The target was a nucleotidyltransferase from Bacillales, or possibly one domain of it, with this sequence: MLLDEIEKDKDNILDIFDRYGASNVRIMGSVSKREETELSDIDFVVTLYKLPDGKSDLVRYMGLLKDLESYFKRNIDLADEEQICTMYRKALSEAYHLER

Its site combined a helical face bearing L58, Y61, M62, L65 and E69 with strands and loops rich in acidic residues, including D41, D43, D77 and D80.

The binder was a 125-residue nanobody, starting as: QVQLVESGGGSVQAGGSLRLSCAASGRIDSNYYVAWFRQAPGKERENVAVIILRYGLTYYAESVKGRFTISRDNAKNTVYLQMNSLKPEDTAVYYCAAGTKSHRGDTVEGRFPYWGQGTQVTVSS

Backbone model:
Amino acid sequence: MLLDEIEKDKDNILDIFDRYGASNVRIMGSVSKREETELSDIDFVVTLYKLPDGKSDLVRYMGLLKDLESYFKRNIDLADEEQICTMYRKALSEAYHLER
Amino acid sequence: QVQLVESGGGSVQAGGSLRLSCAASGRIDSNYYVAWFRQAPGKERENVAVIILRYGLTYYAESVKGRFTISRDNAKNTVYLQMNSLKPEDTAVYYCAAGTKSHRGDTVEGRFPYWGQGTQVTVSS
């Protein structure tokens, strides 16, 4: 399943997130439940930290999204923990934590 | 297929406000990203705001953060850009653009296959 592949390469994957100041990487949805199909999106939730490089959150979000799409070759849903609606709190509490 | 029509542009004195509208003719559902871009004469087009409809996420270029607000009205299939505290450097043609998460390109603009015709915003001192 995709979680096993992600864990196998997690250092490279987490380096993508690190490049954009994204931490606390979690996976939600069908991938986290090992219920994904080949057509399923990968649902990530992160905390975006403001980096001292002066780049806007817009540039960082869109760049991270692009690089994740290029790496996984799949549709990516990328959520920012600080903006996510409270209706997602249960899903977030059940998320898979991707840690080094 | 989505057709986009911007409105609400015009001239305003510095410190004023304008609200741009982006009316879509096709259905815009949660798979869509909608963005506002702007282009001043002699400059590259820049993305100033984006809304990700799945989660309602909004992001802004640093130059407009705190002054501009992107939002949507699902009942009218319309996305807005509220522009407050306008400065002369905000003078540009503003474009609404849309795409889905399946439109993946090499550039940020490549994600947005659908574009409006643009609306002029002029901010005078």
């Amino acid at each position: 399943m995709l979680l096993d592949e992600i864990e196998k390469d997690k250092d490279n994957i987490l380096d993508i997130f690190d490049r954009y100041g994204a931490s606390n990487v979690r996976i939600m949805g069908s991938v986290s439940k090992r219920e994904e199909t080949e057509l399923s999106d990968i649902d990530f939730v992160v905390t975006l930290y403001k980096l001292p490089d002066g780049k806007s959150d817009l540039v960082r979000y869109m760049g991270l999204l692009k690089d994740l799409e290029s790496y996984f070759k799949r549709n990516i849903d990328l959520a920012d923990e600080e903006q996510i609606c409270t209706m997602y709190r249960k899903a977030l509490s059940e998320a898979y934590h991707l840690e080094r | 297929q989505v057709q986009l029509v911007e409105s609400g542009g015009g001239s305003v004195q510095a410190g004023g406000s304008l609200r741009l509208s982006c009316a879509a003719s096709g259905r815009i559902d949660s798979n869509y990203y909608v963005a506002w871009f702007r282009q001043a004469p002699g400059k590259e087009r820049e993305n100033v705001a984006v809304i990700i409809l799945r989660y309602g996420l909004t992001y802004y270029a640093e130059s407009v953060k705190g002054r501009f607000t992107i939002s949507r009205d699902n009942a009218k299939n319309t996305v807005y850009l509220q522009m407050n505290s306008l400065k002369p450097e905000d003078t540009a043609v503003y474009y609404c653009a849309a795409g889905t998460k399946s439109h993946r390109g090499d550039t940020v603009e490549g994600r947005f296959p659908y574009w409006g015709q643009g609306t002029q915003v002029t901010v005078s001192s």

Numbering ran sequentially along each chain, not by an antibody scheme. Every structure and effect described here was computed, not measured. Each step edited the best binder so far, called the reference.

Step 1 made R54K+L57N+T100N. R54 had formed a salt bridge with target D77, L57 had rested against target Y61, A79, D80 and Q83, and T100 had no lasting contact. With these edits, the binder was predicted to bind better, and it became the reference. K54 bridged both target D43 and D77, N57 hydrogen-bonded to the backbone of target L78, and binder Y55 gained a hydrogen bond to target D43. This richer polar network probably suited the acidic strands, though no edit was tested alone.

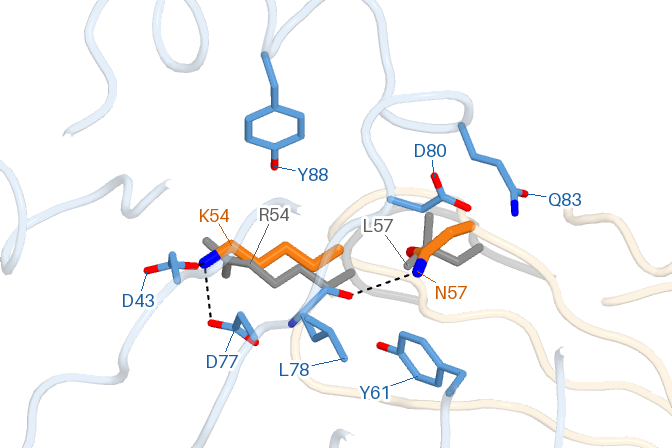
L57N and R54K near target D43, D77 and L78, with old side chains gray, new ones orange and target residues blue. Dashes in these pictures mark polar contacts in a single prediction; the text follows the consensus of the predictions, so the two can differ.

Step 2 made V34M+L53G+G56I. Of the old residues, only G56 reached the target, grazing Q83. Predicted affinity fell sharply, and the reference stood. I56 still only grazed Q83, while binder K54 lost its salt bridge to target D77. The edited residues' own contacts did not explain the drop.

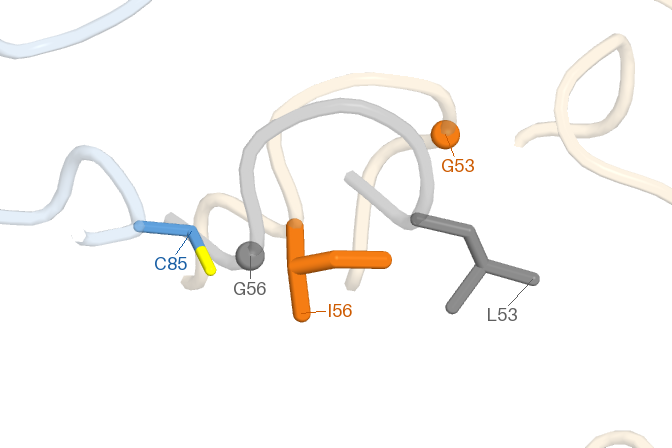
G56I and L53G, with target C85.

Step 3 made Y55S+R104L+V108I. Y55 had nestled among target M28, D77, A79, I84 and Y88 while bonding to D43. R104 had touched target E69 and N75, and V108 target M62. Binding was expected to be far weaker than the reference's. S55 kept only A79 and Y88, and L104 lost the hydrogen bond to N75. These losses probably outweighed I108's added contact with target V59.

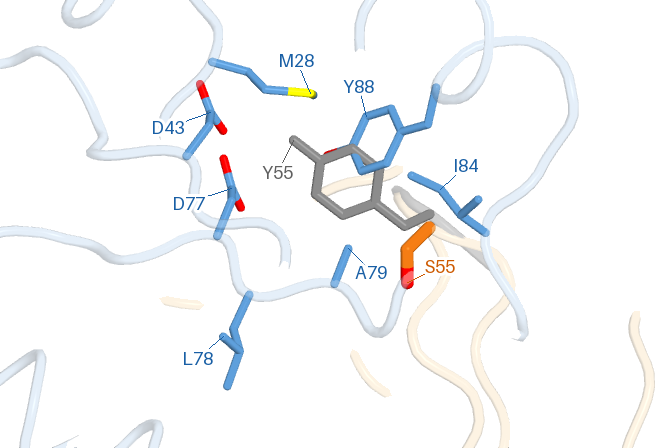
Y55S among target M28, D43, A79 and Y88.

Step 4 made Y33I+T58I+R104Q. On the target, Y33 had touched L65, T58 had hydrogen-bonded to Q83, and R104 had met E69 and N75. The edits were expected to weaken binding. Q104 kept both partners, but I33 scarcely reached L65 and I58 retained only its backbone bond. Losing the ring or the threonine hydroxyl may have been the cost.

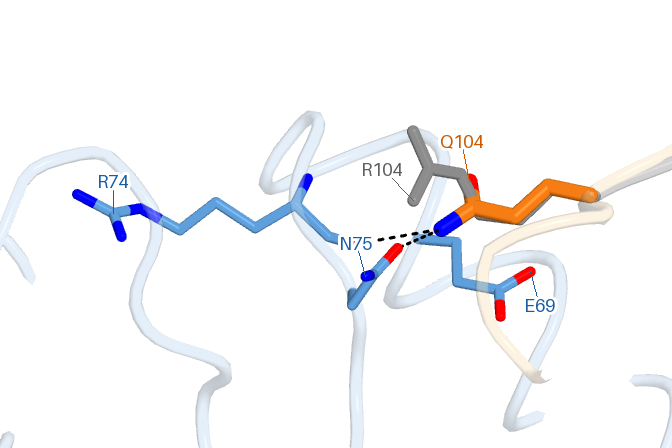
R104Q beside target E69, R74 and N75.

Step 5 made V50N+I52G+Y55V. V50 had lain against target L58, I52 against target Y61, and Y55 in its pocket by target M28 and Y88. The combination was a large setback for modelled binding. N50 still met L58, but G52 lost Y61 and V55 held only target I84. The smaller side chains probably left too much surface unfilled.

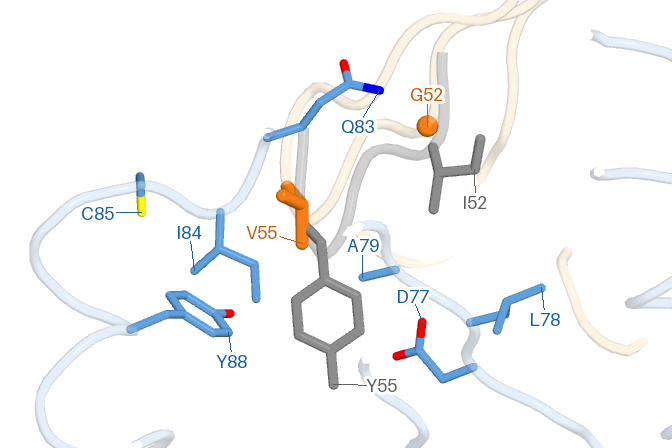
Y55V and I52G, with target A79, I84 and Y88.

Step 6 made Y59F+S102R+D106H. Y59 had contacted target L48, D57, L58 and Y61, S102 had brushed target N75, and the D106 backbone had bonded to target K66. The variant was predicted to bind far worse. F59 kept its neighbors and added target D80, R102 hardly engaged, and H106 lost the hydrogen bond. With the ring's packing preserved, the two CDR3 edits seemed the likelier cause.

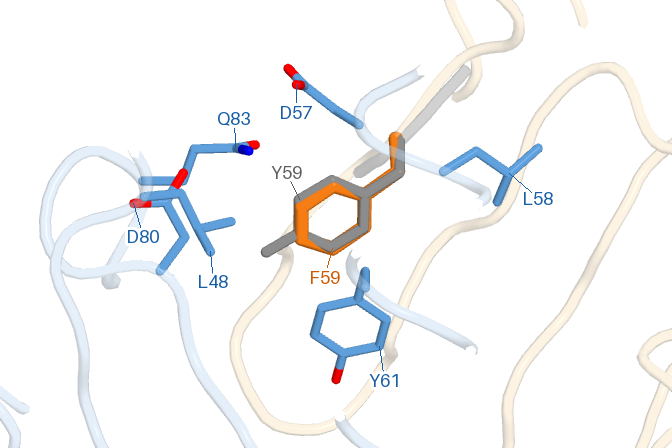
Y59F among target L48, L58, Y61 and D80.

Step 7 made I52T+K101R. I52 had touched target Y61, and K101 had formed salt bridges with target D41 and D77. Computed affinity decreased. Both replacements kept those partners, while binder Y55 lost its packing against D77. The bulkier arginine may have disturbed its surroundings, but the contacts gave no clear answer.

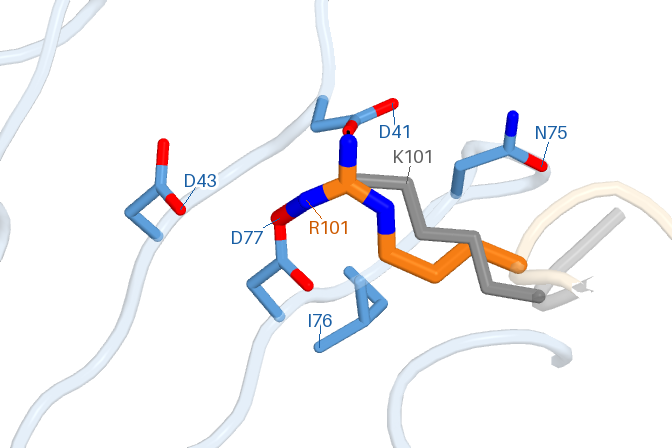
K101R near target D41, N75 and D77.

Step 8 made Y55M+R104L+D106E. Y55 had filled its pocket, R104 had met target E69 and N75, and D106 target K66. Expected binding was much weaker than the reference's. E106 formed a salt bridge with K66, but M55 touched only target A79 and Y88, and L104 lost N75. The new charge pair apparently could not repay the lost packing and hydrogen bonds.

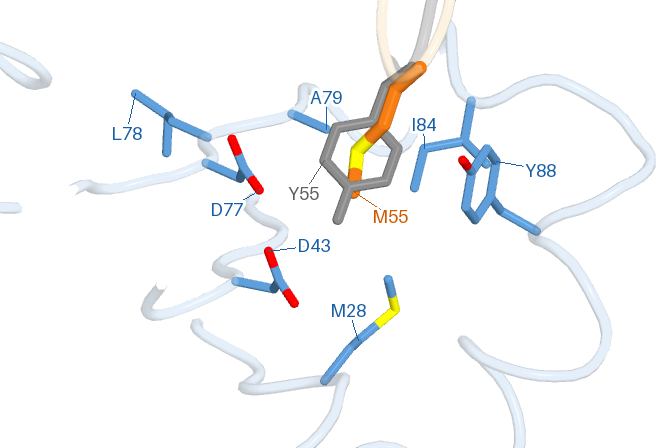
Y55M among target M28, D43, A79 and Y88.

Step 9 made N57Y+S102G. N57 had bonded to the backbone of target L78 and touched Q83, while S102 had skimmed target N75. The pair was expected to weaken binding greatly. Y57 spread over target A79, D80, Q83 and I84, yet binder K54 lost its bonds to target D43 and Y88. The large ring may have gained its contacts at its neighbors' expense, and glycine may have loosened CDR3.

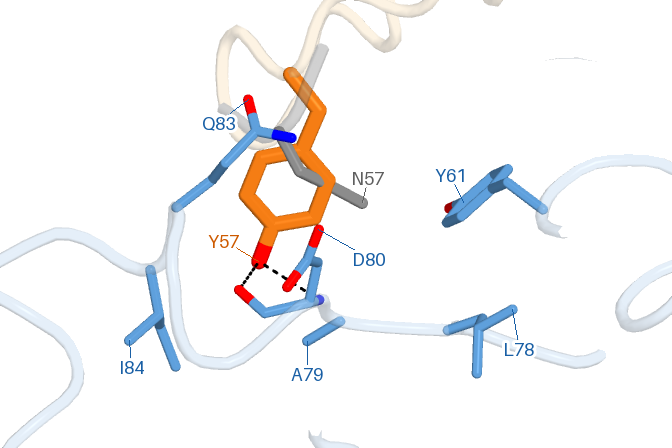
N57Y beside target A79, D80, Q83 and I84.

Step 10 made I52T+G56I+G99A, still on the step 1 design. I52 had touched target Y61, G56 had grazed target Q83, and G99 had no stable partner. The set was a predicted improvement and became the reference. Contacts at the edited positions stayed the same, but binder N57 moved its hydrogen bond from the backbone of target L78 to that of D80, and binder R104 gained a salt bridge with target E69. Replacing two flexible glycines may have steadied the loops. I52T and G56I had both appeared in losing sets, so a group's outcome was a poor guide to each member.

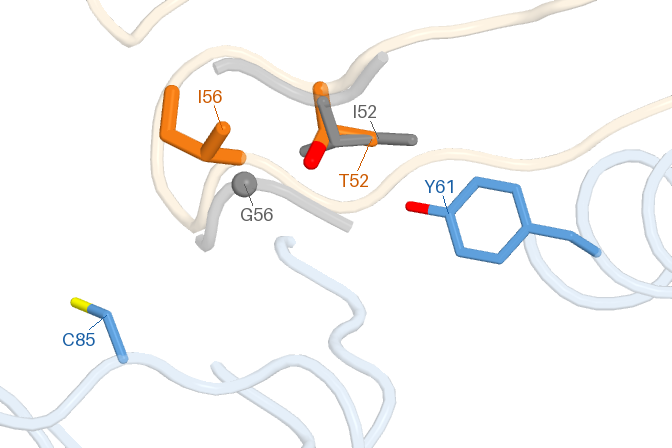
I52T and G56I, with target Y61 and C85.

Step 11 made Y55R+N57L+R104W. Y55 had occupied its pocket, N57 had met target A79, D80 and Q83, and R104 had bonded to target E69, R74 and N75. With these edits, the binder was predicted to bind far worse. It could not be placed reliably on the target, so its contacts were unknown. Replacing three hydrogen-bonding side chains at once probably removed too much support.

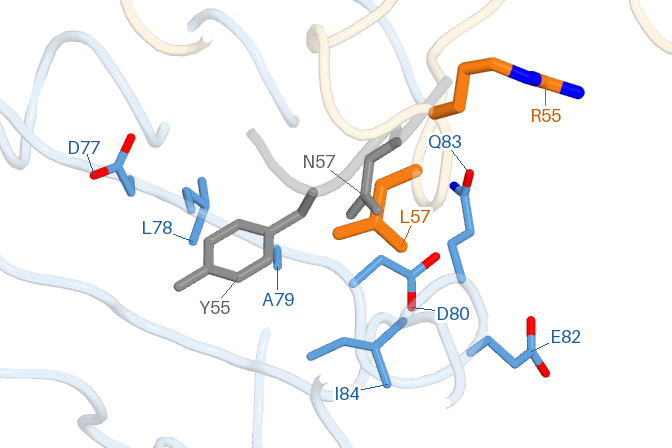
Y55R and N57L laid onto the earlier design's pose, near target D77, A79, D80 and Q83.

Step 12 made L53G+Y59F. L53 had made no persistent contact, and Y59 had lain against target D57, L58 and Y61. Predicted affinity increased, and both edits entered the reference. F59 added target L48 and D80, although binder K54 lost its salt bridge to target D77. Without its hydroxyl, the ring may have seated more snugly, but a contribution from G53 could not be excluded.

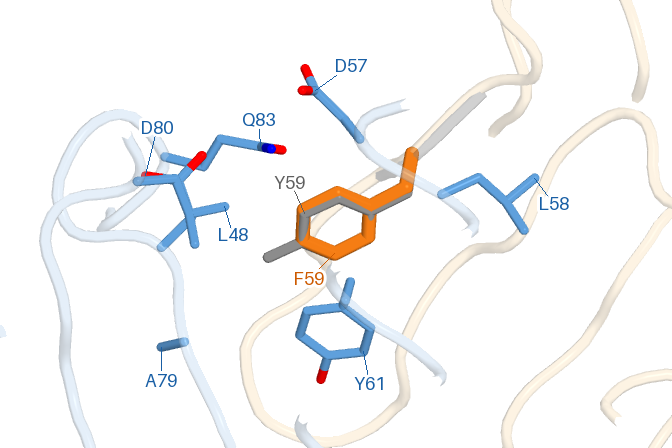
Y59F among target L48, D57, L58, Y61 and D80.

Step 13 made Y55G+R104T. Y55 had packed in its pocket and bonded to target D43, while R104 had held target E69, R74 and N75. Binding was expected to fall far below the reference's. No trustworthy arrangement of the complex emerged. Presumably glycine left the pocket empty and threonine was too short to span arginine's partners.

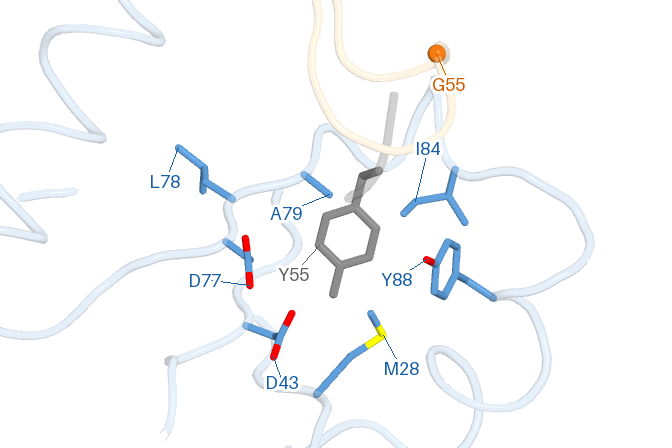
Y55G laid onto the earlier design's pose, among target M28, D43 and Y88.

Step 14 made Y55I+R111G. Y55 had sat in the same pocket, and R111 had lain across target M62 and L65, pairing with E69. The edits were expected to weaken binding severely. I55 only brushed target M28 and A79, and G111 held nothing. The binder had probably lost its grip on the pocket and the helix together.

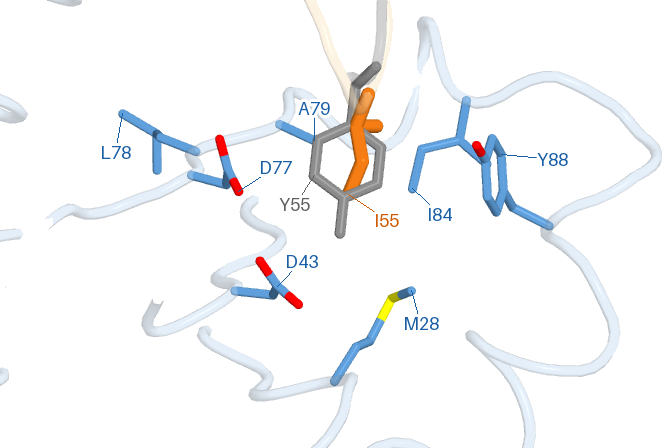
Y55I among target M28, D43, A79 and Y88.

Step 15 made Y33F+I56G+K101R. On the target, Y33 had touched L65, I56 had grazed Q83, and K101 had bridged D41 and D77. This was a setback for modelled binding. F33 and R101 kept those contacts, while G56 had none and binder K54 lost its backbone bond to target Y88. A looser CDR2 or, as in step 7, the arginine may have been responsible.

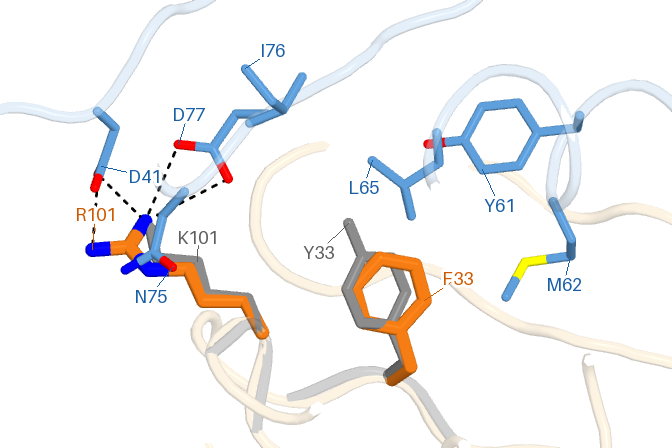
K101R and Y33F near target D41, L65 and D77.

Step 16 made Y55W+S102P. Y55 had bonded to target D43 from its pocket, and S102 had lightly touched target N75. The variant was predicted to bind much worse. W55 kept most of the packing but lost target D43 and D77, and P102 made only glancing contacts. An aromatic ring alone seemed insufficient, although proline may also have distorted CDR3.

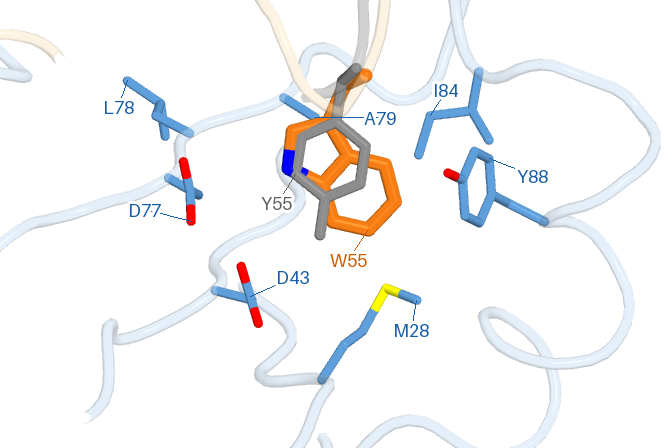
Y55W among target M28, D43, I84 and Y88.

Step 17 made Y33I+V108Y. Y33 had rested on target L65 and V108 on target M62. Computed affinity declined. Y108 kept M62 and bonded to the backbone of target V59, but I33 lost L65 and binder R111 lost M62. As in step 4, isoleucine seemed too short at position 33, and the new tyrosine may have crowded R111.

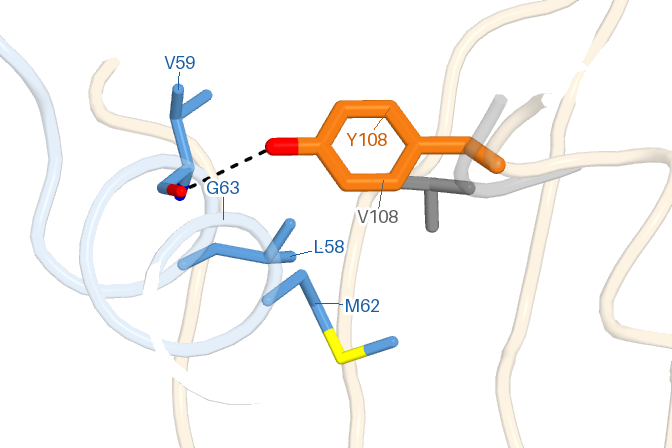
V108Y beside target V59 and M62.

Step 18 made N57D+R111L. N57 had met target D80 and Q83, and R111 target M62, L65 and E69. Expected binding was far weaker than the reference's. D57 kept the bond to the D80 backbone, but L111 lost the salt bridge and barely reached M62. Adding a negative charge while removing a positive one probably suited this acidic site poorly.

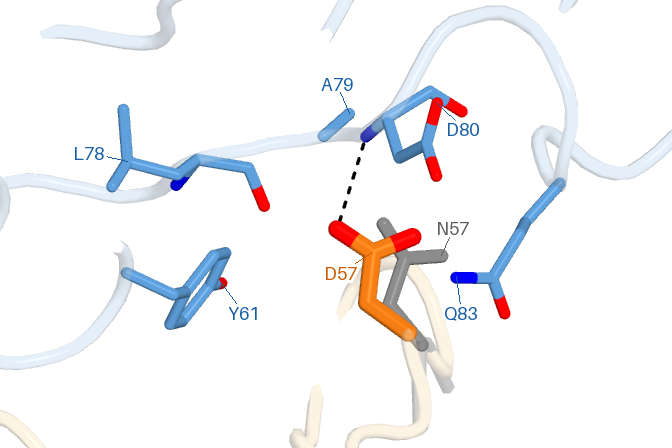
N57D beside target A79, D80 and Q83.

The best design was that of step 12, carrying I52T+L53G+R54K+G56I+L57N+Y59F+G99A+T100N. It had a confidently modelled interface and was predicted to bind far better than the start. Its sequence was: QVQLVESGGGSVQAGGSLRLSCAASGRIDSNYYVAWFRQAPGKERENVAVITGKYINTFYAESVKGRFTISRDNAKNTVYLQMNSLKPEDTAVYYCAAANKSHRGDTVEGRFPYWGQGTQVTVSS

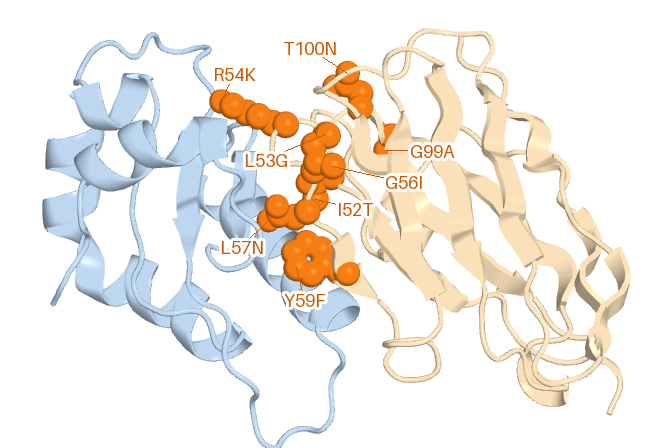
The whole final complex, with the target pale blue, the binder pale orange and side chains that differ from the start as orange spheres.

Overall, the predictions favored a CDR2 built around binder Y55, whose ring packed among target M28, A79, I84 and Y88 while its hydroxyl reached D43. Around it they favored K54 for charge pairing, small neutral hydrogen-bonding residues at 57 and 58, and F59 against target L58 and Y61. In CDR3 they favored long positive side chains, with K101 facing target D41 and D77, and R104 and R111 facing target E69. Binder Y33, V50 and V108 supplied nonpolar cover for the helix.

The predictions argued most consistently against replacing binder Y55. They also disfavored shortening Y33, R104 or R111, putting arginine at 101, and placing a bulky or acidic residue at 57. Because edits always came in groups, each of these preferences remained an inference.